# Side-chain replacements in a minibinder

The target was a bacterial gamma-butyrobetaine hydroxylase-like N-terminal domain-containing protein.

Target sequence: MSHDTPKDAAASHDADTSGQQRDYRLNERHARDGEEAPVPTRVHYHKSERELELGYADGQSFRLSTEFLRVMSPSAEVRGHGVGQETLQVGMRYVGLTNITQSGRYALKLHFDDGHDSGLYTWEYLWELANRRDAMWAYYLRQLEEAGASREPLGIPLNQL

Starting binder: MKIEDLKEFINDLVEEDKELSELDKHYIKIFFSVLFKKVEKKGIEISEEIVKFFKEELEKYAKISPLDDSLMSALEGIIEKVEEFIKENKQ

Here is the predicted structure of the unmutated complex.
């Protein structure tokens, strides 16, 4: 089974209107509307590592674990309705992708092997996840600890044996 | 005032802020959702006590997992507005 070469993401053509980026703050507020965020030129799923690789025209490349993508899913299932309704995702350590599809010109739909496929990952959101990966991952691990929850699916964690 | 009124106030602040990204909103909402569960478990009063608790928890999280300046500023700003809201609606 090979998921090494999904269909290419659209080339960045609307993002090339770079003279319009005065409100775009990549590391301070992060892009919000997608028109300033780069579009990946390469999207590749590394099945054995369970990582999605995003390559960009300037030569930058990022690897995001499918677990990270899953627990940060922008879907309503994960985000809930408001404060008090966001759902901390647990037990996702081994989640992988079964498919990657492009939704219009601005997003990927990621199909996870736990059946979750309702999140639309805009180019802006993917760029933000890539650039804030380490901070957001540390926060997620802290939230698991505070909740007494685990990355392990239901069953005996390996470190208890 | 009820704890649900405070939750709604924070949610409105987050949704009305045009400079927050979707990831920022997600982070902020989970941050407060977890804290509200602790507030309820510990019986923390909706007064200056809950404001102190929020500040302490933010400092703890920032120490262990440093937040970028923008997200830190947003969280601090929300806590300040909560303090004002509580003072103005304490009856």
């Amino acid at each position: 089974m090979s998921h090494d070469t999904p269909k290419d993401a659209a080339a960045s053509h609307d993002a090339d209107t770079s003279g319009q980026q005065r409100d775009y703050r990549l590391n301070e507020r992060h892009a919000r509307d997608g028109e300033e965020a780069p579009v990946p030129t390469r999207v590749h799923y590394h099945k054995s590592e369970r990582e999605l690789e995003l390559g960009y025209a300037d030569g930058q490349s990022f690897r995001l674990s499918t677990e990270f993508l899953r627990v940060m899913s922008p879907s309503a299932e994960v985000r809930g309705h408001g404060v008090g309704q966001e759902t901390l995702q647990v037990g996702m350590r081994y989640v992988g992708l079964t498919n990657i599809t492009q939704s219009g010109r601005y997003a990927l739909k990621l199909h996870f092997d736990d059946g979750h496929d309702s999140g639309l990952y805009t180019w802006e959101y993917l760029w933000e996840l890539a650039n804030r990966r380490d901070a957001m991952w540390a926060y997620y691990l802290r939230q698991l600890e505070e909740a007494g929850a685990s990355r392990e699916p239901l069953g005996i964690p390996l470190n208890q044996l | 005032m009820k704890i649900e009124d405070l939750k709604e106030f924070i949610n409105d602040l987050v949704e009305e802020d045009k400079e927050l990204s979707e990831l920022d909103k997600h982070y902020i909402k989970i941050f407060f959702s977890v804290l509200f569960k602790k507030v309820e478990k510990k019986g923390i009063e909706i007064s200056e006590e809950i404001v102190k608790f929020f500040k302490e928890e933010l400092e703890k999280y920032a120490k262990i997992s440093p937040l970028d300046d923008s997200l830190m500023s947003a969280l601090e700003g929300i806590i300040e507005k909560v303090e004002e809201f509580i003072k103005e609606n304490k009856q």

All structures and binding outcomes here were predicted by computation, and none was measured.

## Helix 2 and its neighbours

In round 1, S21H/K29Y sharply reduced predicted binding relative to the starting design, which remained the incumbent. Binder S21 had hydrogen-bonded to target E128, while K29 on binder helix 2 had rested against target E86. Two bulky rings may have fitted these acidic sites poorly, but the variant could not be placed reliably on the target.

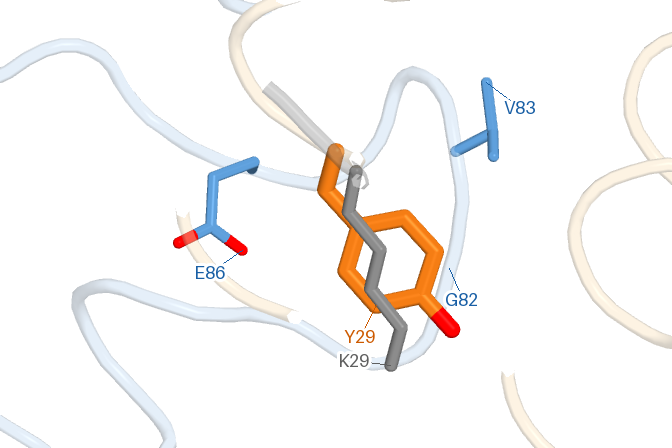
K29Y near target G82, V83 and E86, with the old side chain gray, the new one orange and target residues blue. These views use one predicted model apiece and draw its polar contacts as dashes; only those that persist from model to model count as bonds in the text.

In round 2, Y61E/D68E severely compromised predicted affinity and left the binding geometry uncertain. On binder helix 3, Y61 had lain against target Y139, R142, Q143 and E146, hydrogen-bonding to Q143. Binder D68 had formed a salt bridge with target R132. Since D68E preserved the charge, a carboxylate at packing position 61 was the likelier problem.

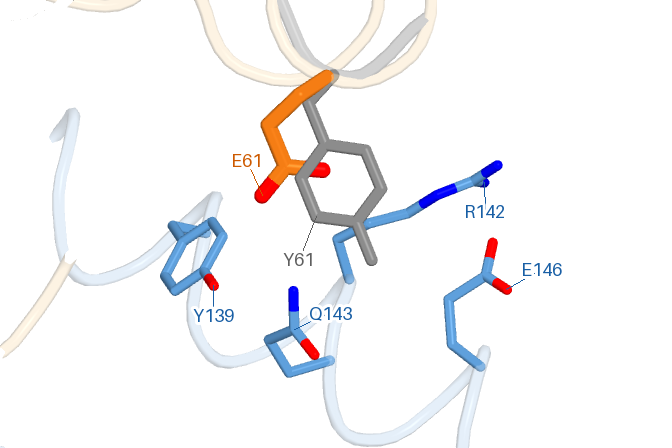
Y61E laid onto the incumbent's pose, with target Y139, R142, Q143 and E146.

With D17N/F32D in round 3, predicted affinity fell steeply. Binder loop residue D17 had only grazed target R32, as binder F32 had grazed target V83, so direct contacts explained little. Aspartate may have destabilized helix 2, although no dependable complex emerged to support this.

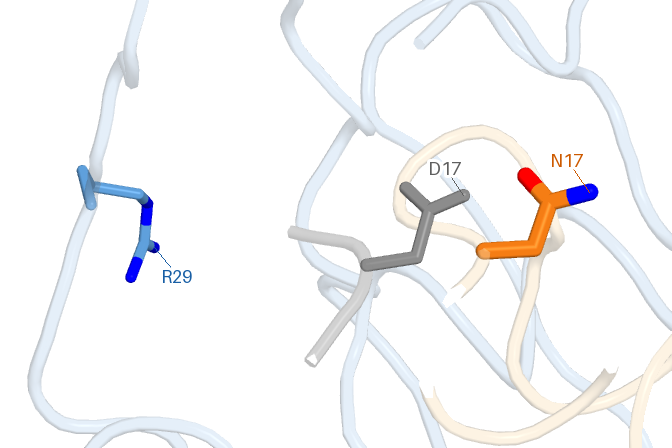
D17N with target R29.

By the model's reckoning, the H26D/I30F variant of round 4 was a far weaker binder than the incumbent. Binder H26 had hydrogen-bonded to target R79 and E86, and binder I30 had touched target E86 and Q143. The new arrangement was unresolved, but aspartate could have repelled target E86, and phenylalanine could have crowded its site.

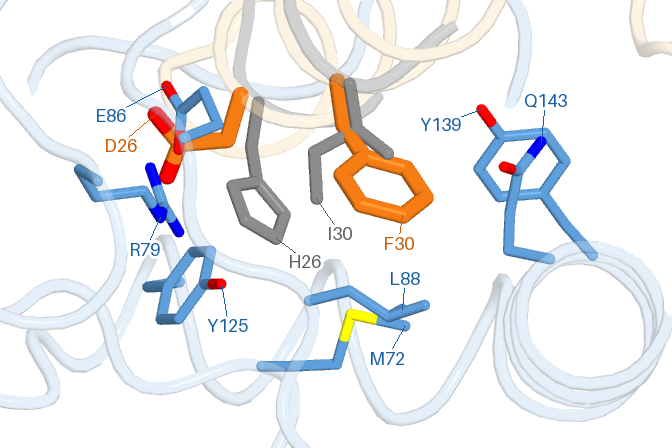
H26D/I30F laid onto the incumbent's pose, with target residues including R79, E86 and Q143.

Against the incumbent, F31M/D68A in round 5 was predicted to give a much poorer binder, with no well-defined placement. One replacement removed the ring that had met target Y139, and the other removed the charge paired with target R132. Either loss could have mattered.

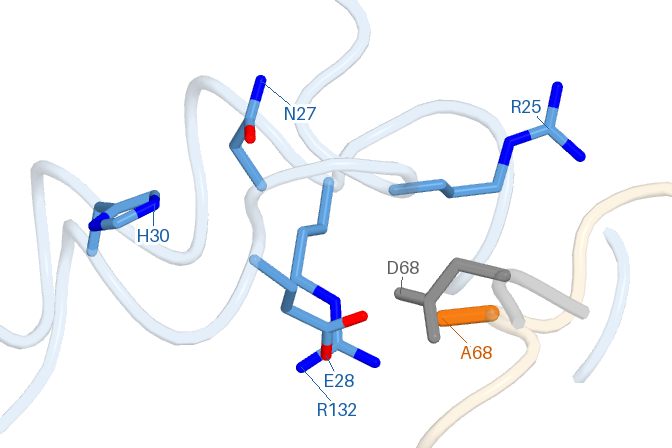
D68A with target R25, N27, E28, H30 and R132.

## Around the loop leading into helix 2

In round 6, the E19F/I30N variant's modelled affinity appeared far lower than the incumbent's. Binder loop residue E19 had formed a salt bridge with target R29, which phenylalanine could not maintain. Asparagine also made packing position 30 polar. Without a trustworthy structure, neither new side chain could be assigned contacts.

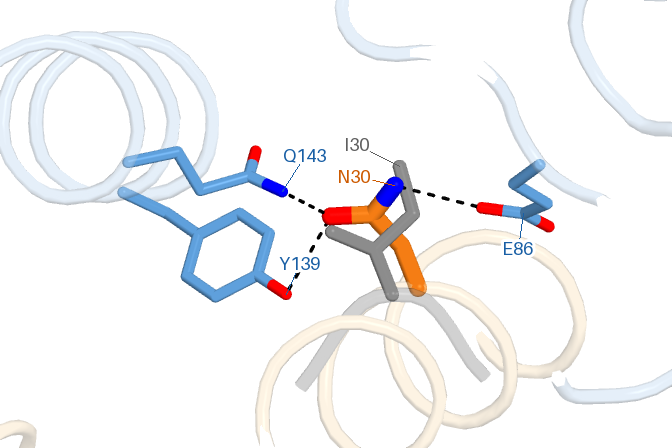
I30N with target E86, Y139 and Q143.

After E19Q/L23Y in round 7, computed binding was greatly reduced, and the variant's orientation was unclear. Binder L23 had nestled among target Y125, E128, L129, R132 and M136, where a larger, hydroxyl-bearing ring may not have fitted. Glutamine at binder position 19 also gave up the charge facing target R29.

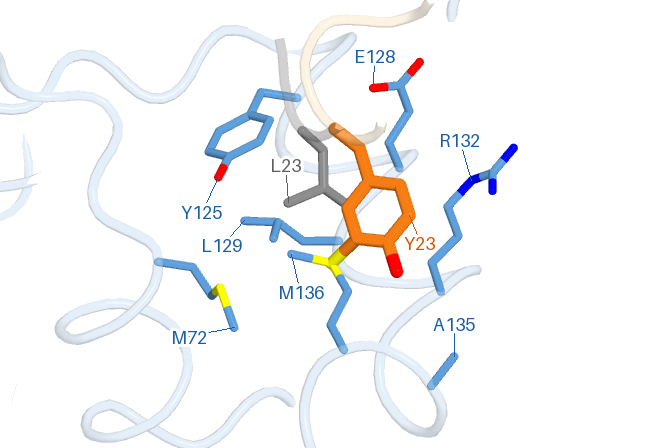
L23Y amid target residues including Y125, L129, R132 and M136.

For S21N/I30K in round 8, predicted affinity was badly compromised, and no reliable complex was obtained. Asparagine might have disturbed the hydrogen bond from binder S21 to target E128. Lysine offered a charge complementary to target E86, but perhaps the site needed isoleucine's compact, nonpolar shape more.

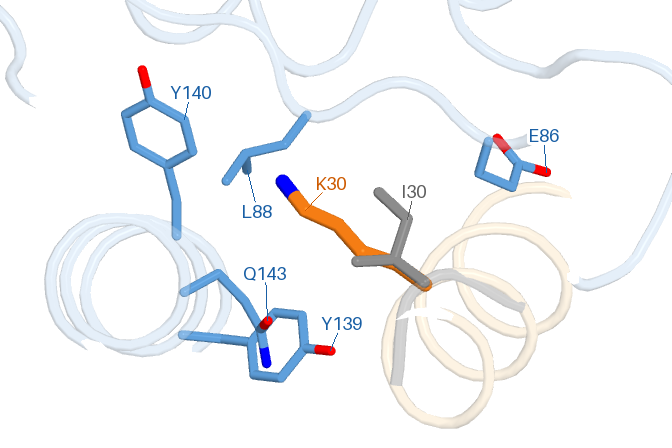
I30K laid onto the incumbent's pose, with target E86, L88, Y139, Y140 and Q143.

With N11L/E19W in round 9, expected affinity fell. On binder helix 1, N11 had touched target G82 and V83 and hydrogen-bonded to the V83 backbone. Leucine's side chain could not make that bond, nor could tryptophan form a salt bridge with target R29. Any compensating contacts remained unknown because the placement was uncertain.

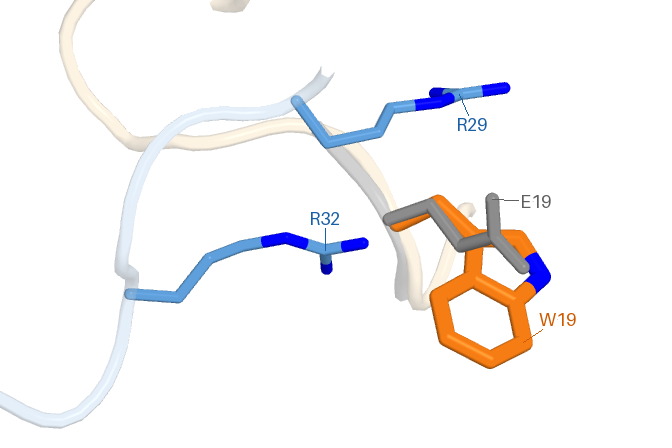
E19W laid onto the incumbent's pose, with target R29 and R32.

In round 10, the model judged L23F/V34K a weaker binder than the incumbent, without settling on a geometry. Phenylalanine kept binder position 23 nonpolar, but its flat ring may have suited the site around target L129 less well than leucine. The accompanying lysine added charge where binder V34 had merely brushed target Q143.

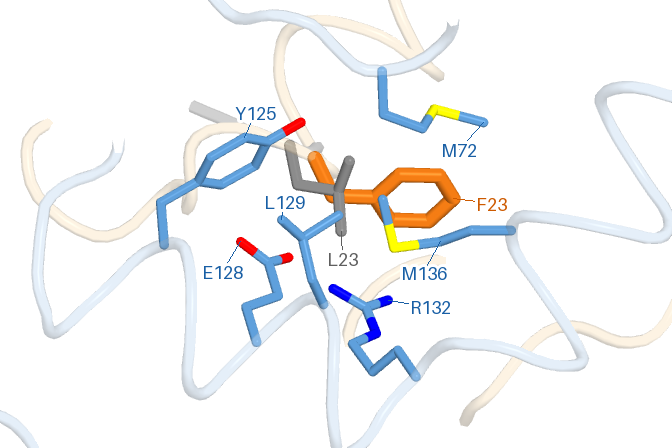
L23F with target M72, Y125, E128, L129, R132 and M136.

In round 11, E19D/L23Q was predicted to leave a far poorer binder, again with unresolved contacts. Aspartate shortened the reach toward target R29, while glutamine brought a polar amide to the site beside target L129 and M136. The replacements at binder position 23 together suggested that both shape and hydrophobicity mattered, although none was tested alone.

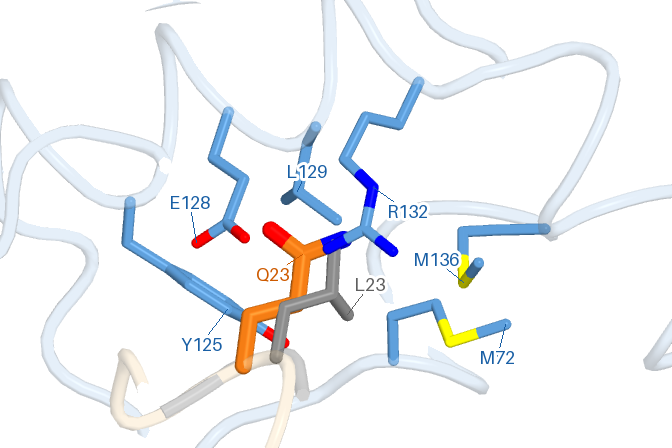
L23Q laid onto the incumbent's pose, with target residues including Y125, L129 and M136.

## The surface around target Y139

In round 12, the Y27L/Y61L variant's predicted affinity appeared far higher, and it became the incumbent. Binder L27 kept the tyrosine's contacts with target M136 and Y139, reached target M72, and gained a backbone hydrogen bond to Y139. Binder L61 still met target Y139 and R142, but gave up Q143 and E146, including the hydrogen bond to Q143.

The binder also shifted: its H26, K29 and I30 lost their contacts with target E86, and I30 gained target T87. The smaller leucines plausibly let the helices seat more snugly, though the benefit could not be assigned to either alone.

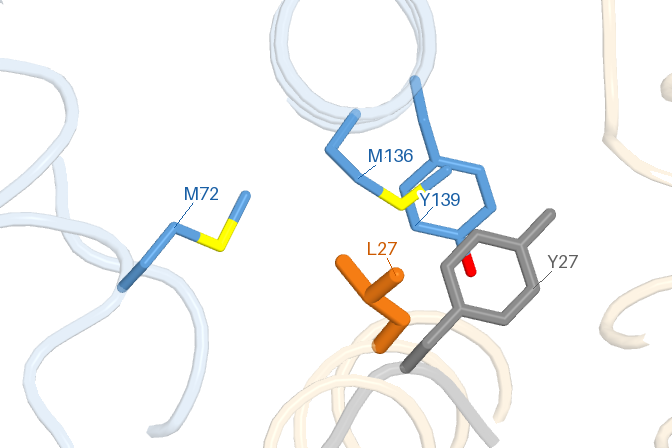
Y27L with target M72, M136 and Y139.

After S65V/D68E in round 13, predicted binding improved, and both replacements were carried forward. Binder loop residue S65 had scarcely reached target A138, Y139 and R142, whereas valine packed against all three. The longer binder E68 retained the salt bridge to target R132 and also lay against that residue. Both replacements seemed to fill space at the interface, so either could have contributed.

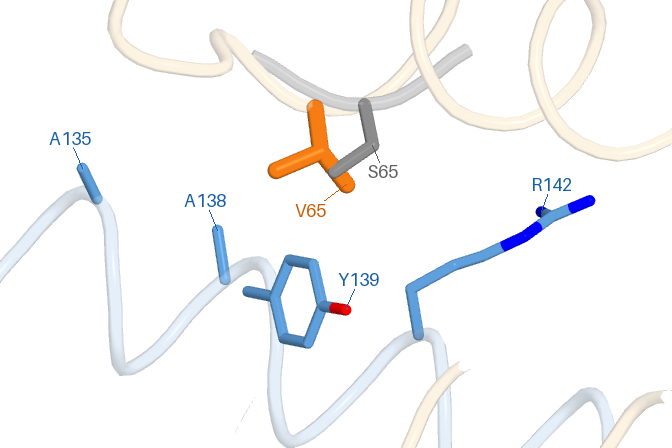
S65V with target A135, A138, Y139 and R142.

## Target residues 71–88 and the adjoining surface

For S33L/K60R in round 14, predicted affinity was essentially unaltered, and the incumbent stayed. Binder S33 had hydrogen-bonded to target T87 and the G84 backbone, and leucine exchanged those bonds for packing against target G84, E86, L88 and L158. Binder K60 had hardly touched target R142, whereas arginine formed a salt bridge with target E146 but brought like charge close to R142.

Elsewhere, binder E68 traded packing against target R132 for A135, while binder L23 and L61 lost target M72 and Y139, respectively. Gains and losses apparently cancelled.

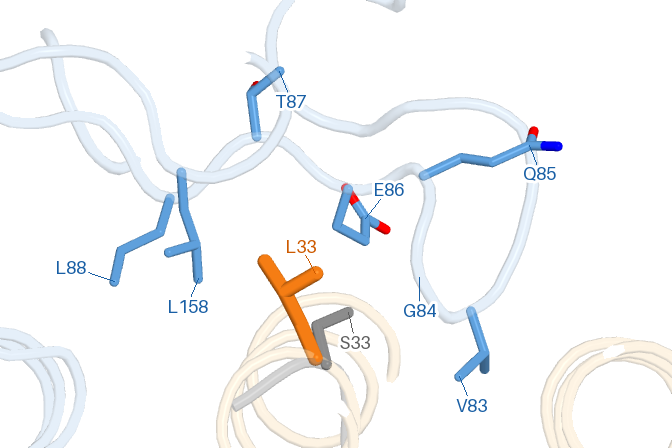
S33L with target residues including G84, E86, T87, L88 and L158.

With H26K/I30F in round 15, modelled affinity fell, and neither replacement was kept. Binder H26 had rested on target V78 and R79 and hydrogen-bonded to the V71 backbone. Lysine instead met target M72, the S73 backbone and, through a salt bridge, E86. Binder F30 kept target L88 but exchanged T87 and Q143 for M72 and E86.

Although binder N11 gained target V83, binder E22 lost its backbone hydrogen bond to target R79, and binder L23 lost target M72. The new salt bridge seemingly could not repay the disturbed fit along helix 2.

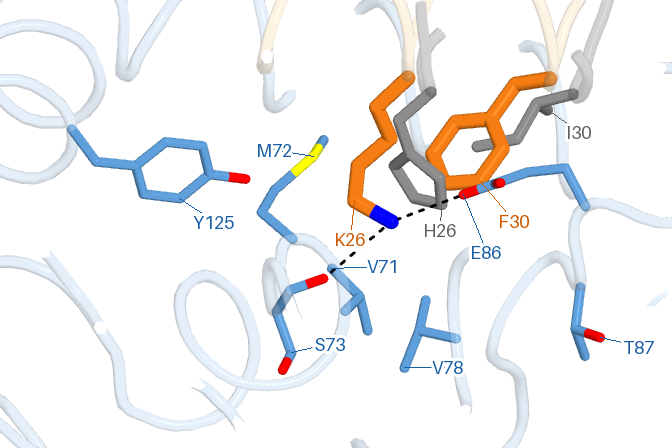
H26K/I30F with target residues including V71, M72, S73, V78, E86 and T87.

By the model's reckoning, L27M/F36Y in round 16 bound about as well as the incumbent, which was retained. Methionine reproduced leucine's contacts with target M72, M136 and Y139, consistent with a site accepting either nonpolar chain. Binder F36 had touched target V83, but tyrosine found no steady partner. Binder K7, N11 and S33 also lost contacts with target V83, G82 and G84, respectively, suggesting that this target loop contributed little.

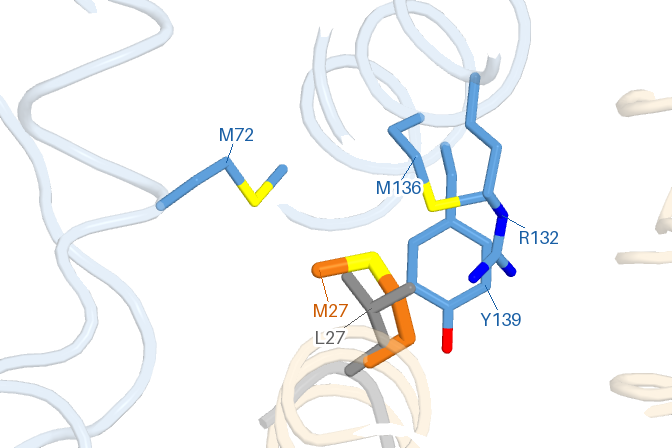
L27M with target M72, R132, M136 and Y139.

## The interface as a whole

The best design carried Y27L/Y61L/S65V/D68E. Its interface was modelled with confidence, and it was predicted to bind far better than the starting design.

Final binder: MKIEDLKEFINDLVEEDKELSELDKHLIKIFFSVLFKKVEKKGIEISEEIVKFFKEELEKLAKIVPLEDSLMSALEGIIEKVEEFIKENKQ

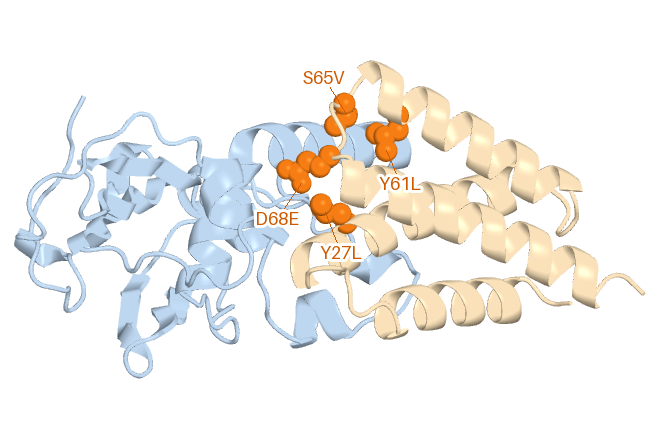
The final complex, with the target pale blue, the binder pale orange and side chains differing from the start as orange spheres.

The predictions favored medium-sized nonpolar side chains at the centre of the interface. On the binder, this meant leucine at 23 against target M72, Y125, L129 and M136, leucine or methionine at 27, and isoleucine at 30 against target T87, L88 and Q143. Binder L61 and V65 covered target Y139 and R142.

Around this core, the favored binder kept S21 bonded to target E128, H26 beside target V78 and R79, acidic residues at 24 and 68 paired with target R132, and K38 paired with target E146. Binder positions 33, 36 and 60 appeared more tolerant.

The predictions disfavored designs with aromatic or polar replacements at binder positions 23 and 30, charged residues at 26, glutamate at 61, or tyrosines at both 27 and 61. Because every round changed two residues, each preference remained an inference from paired replacements.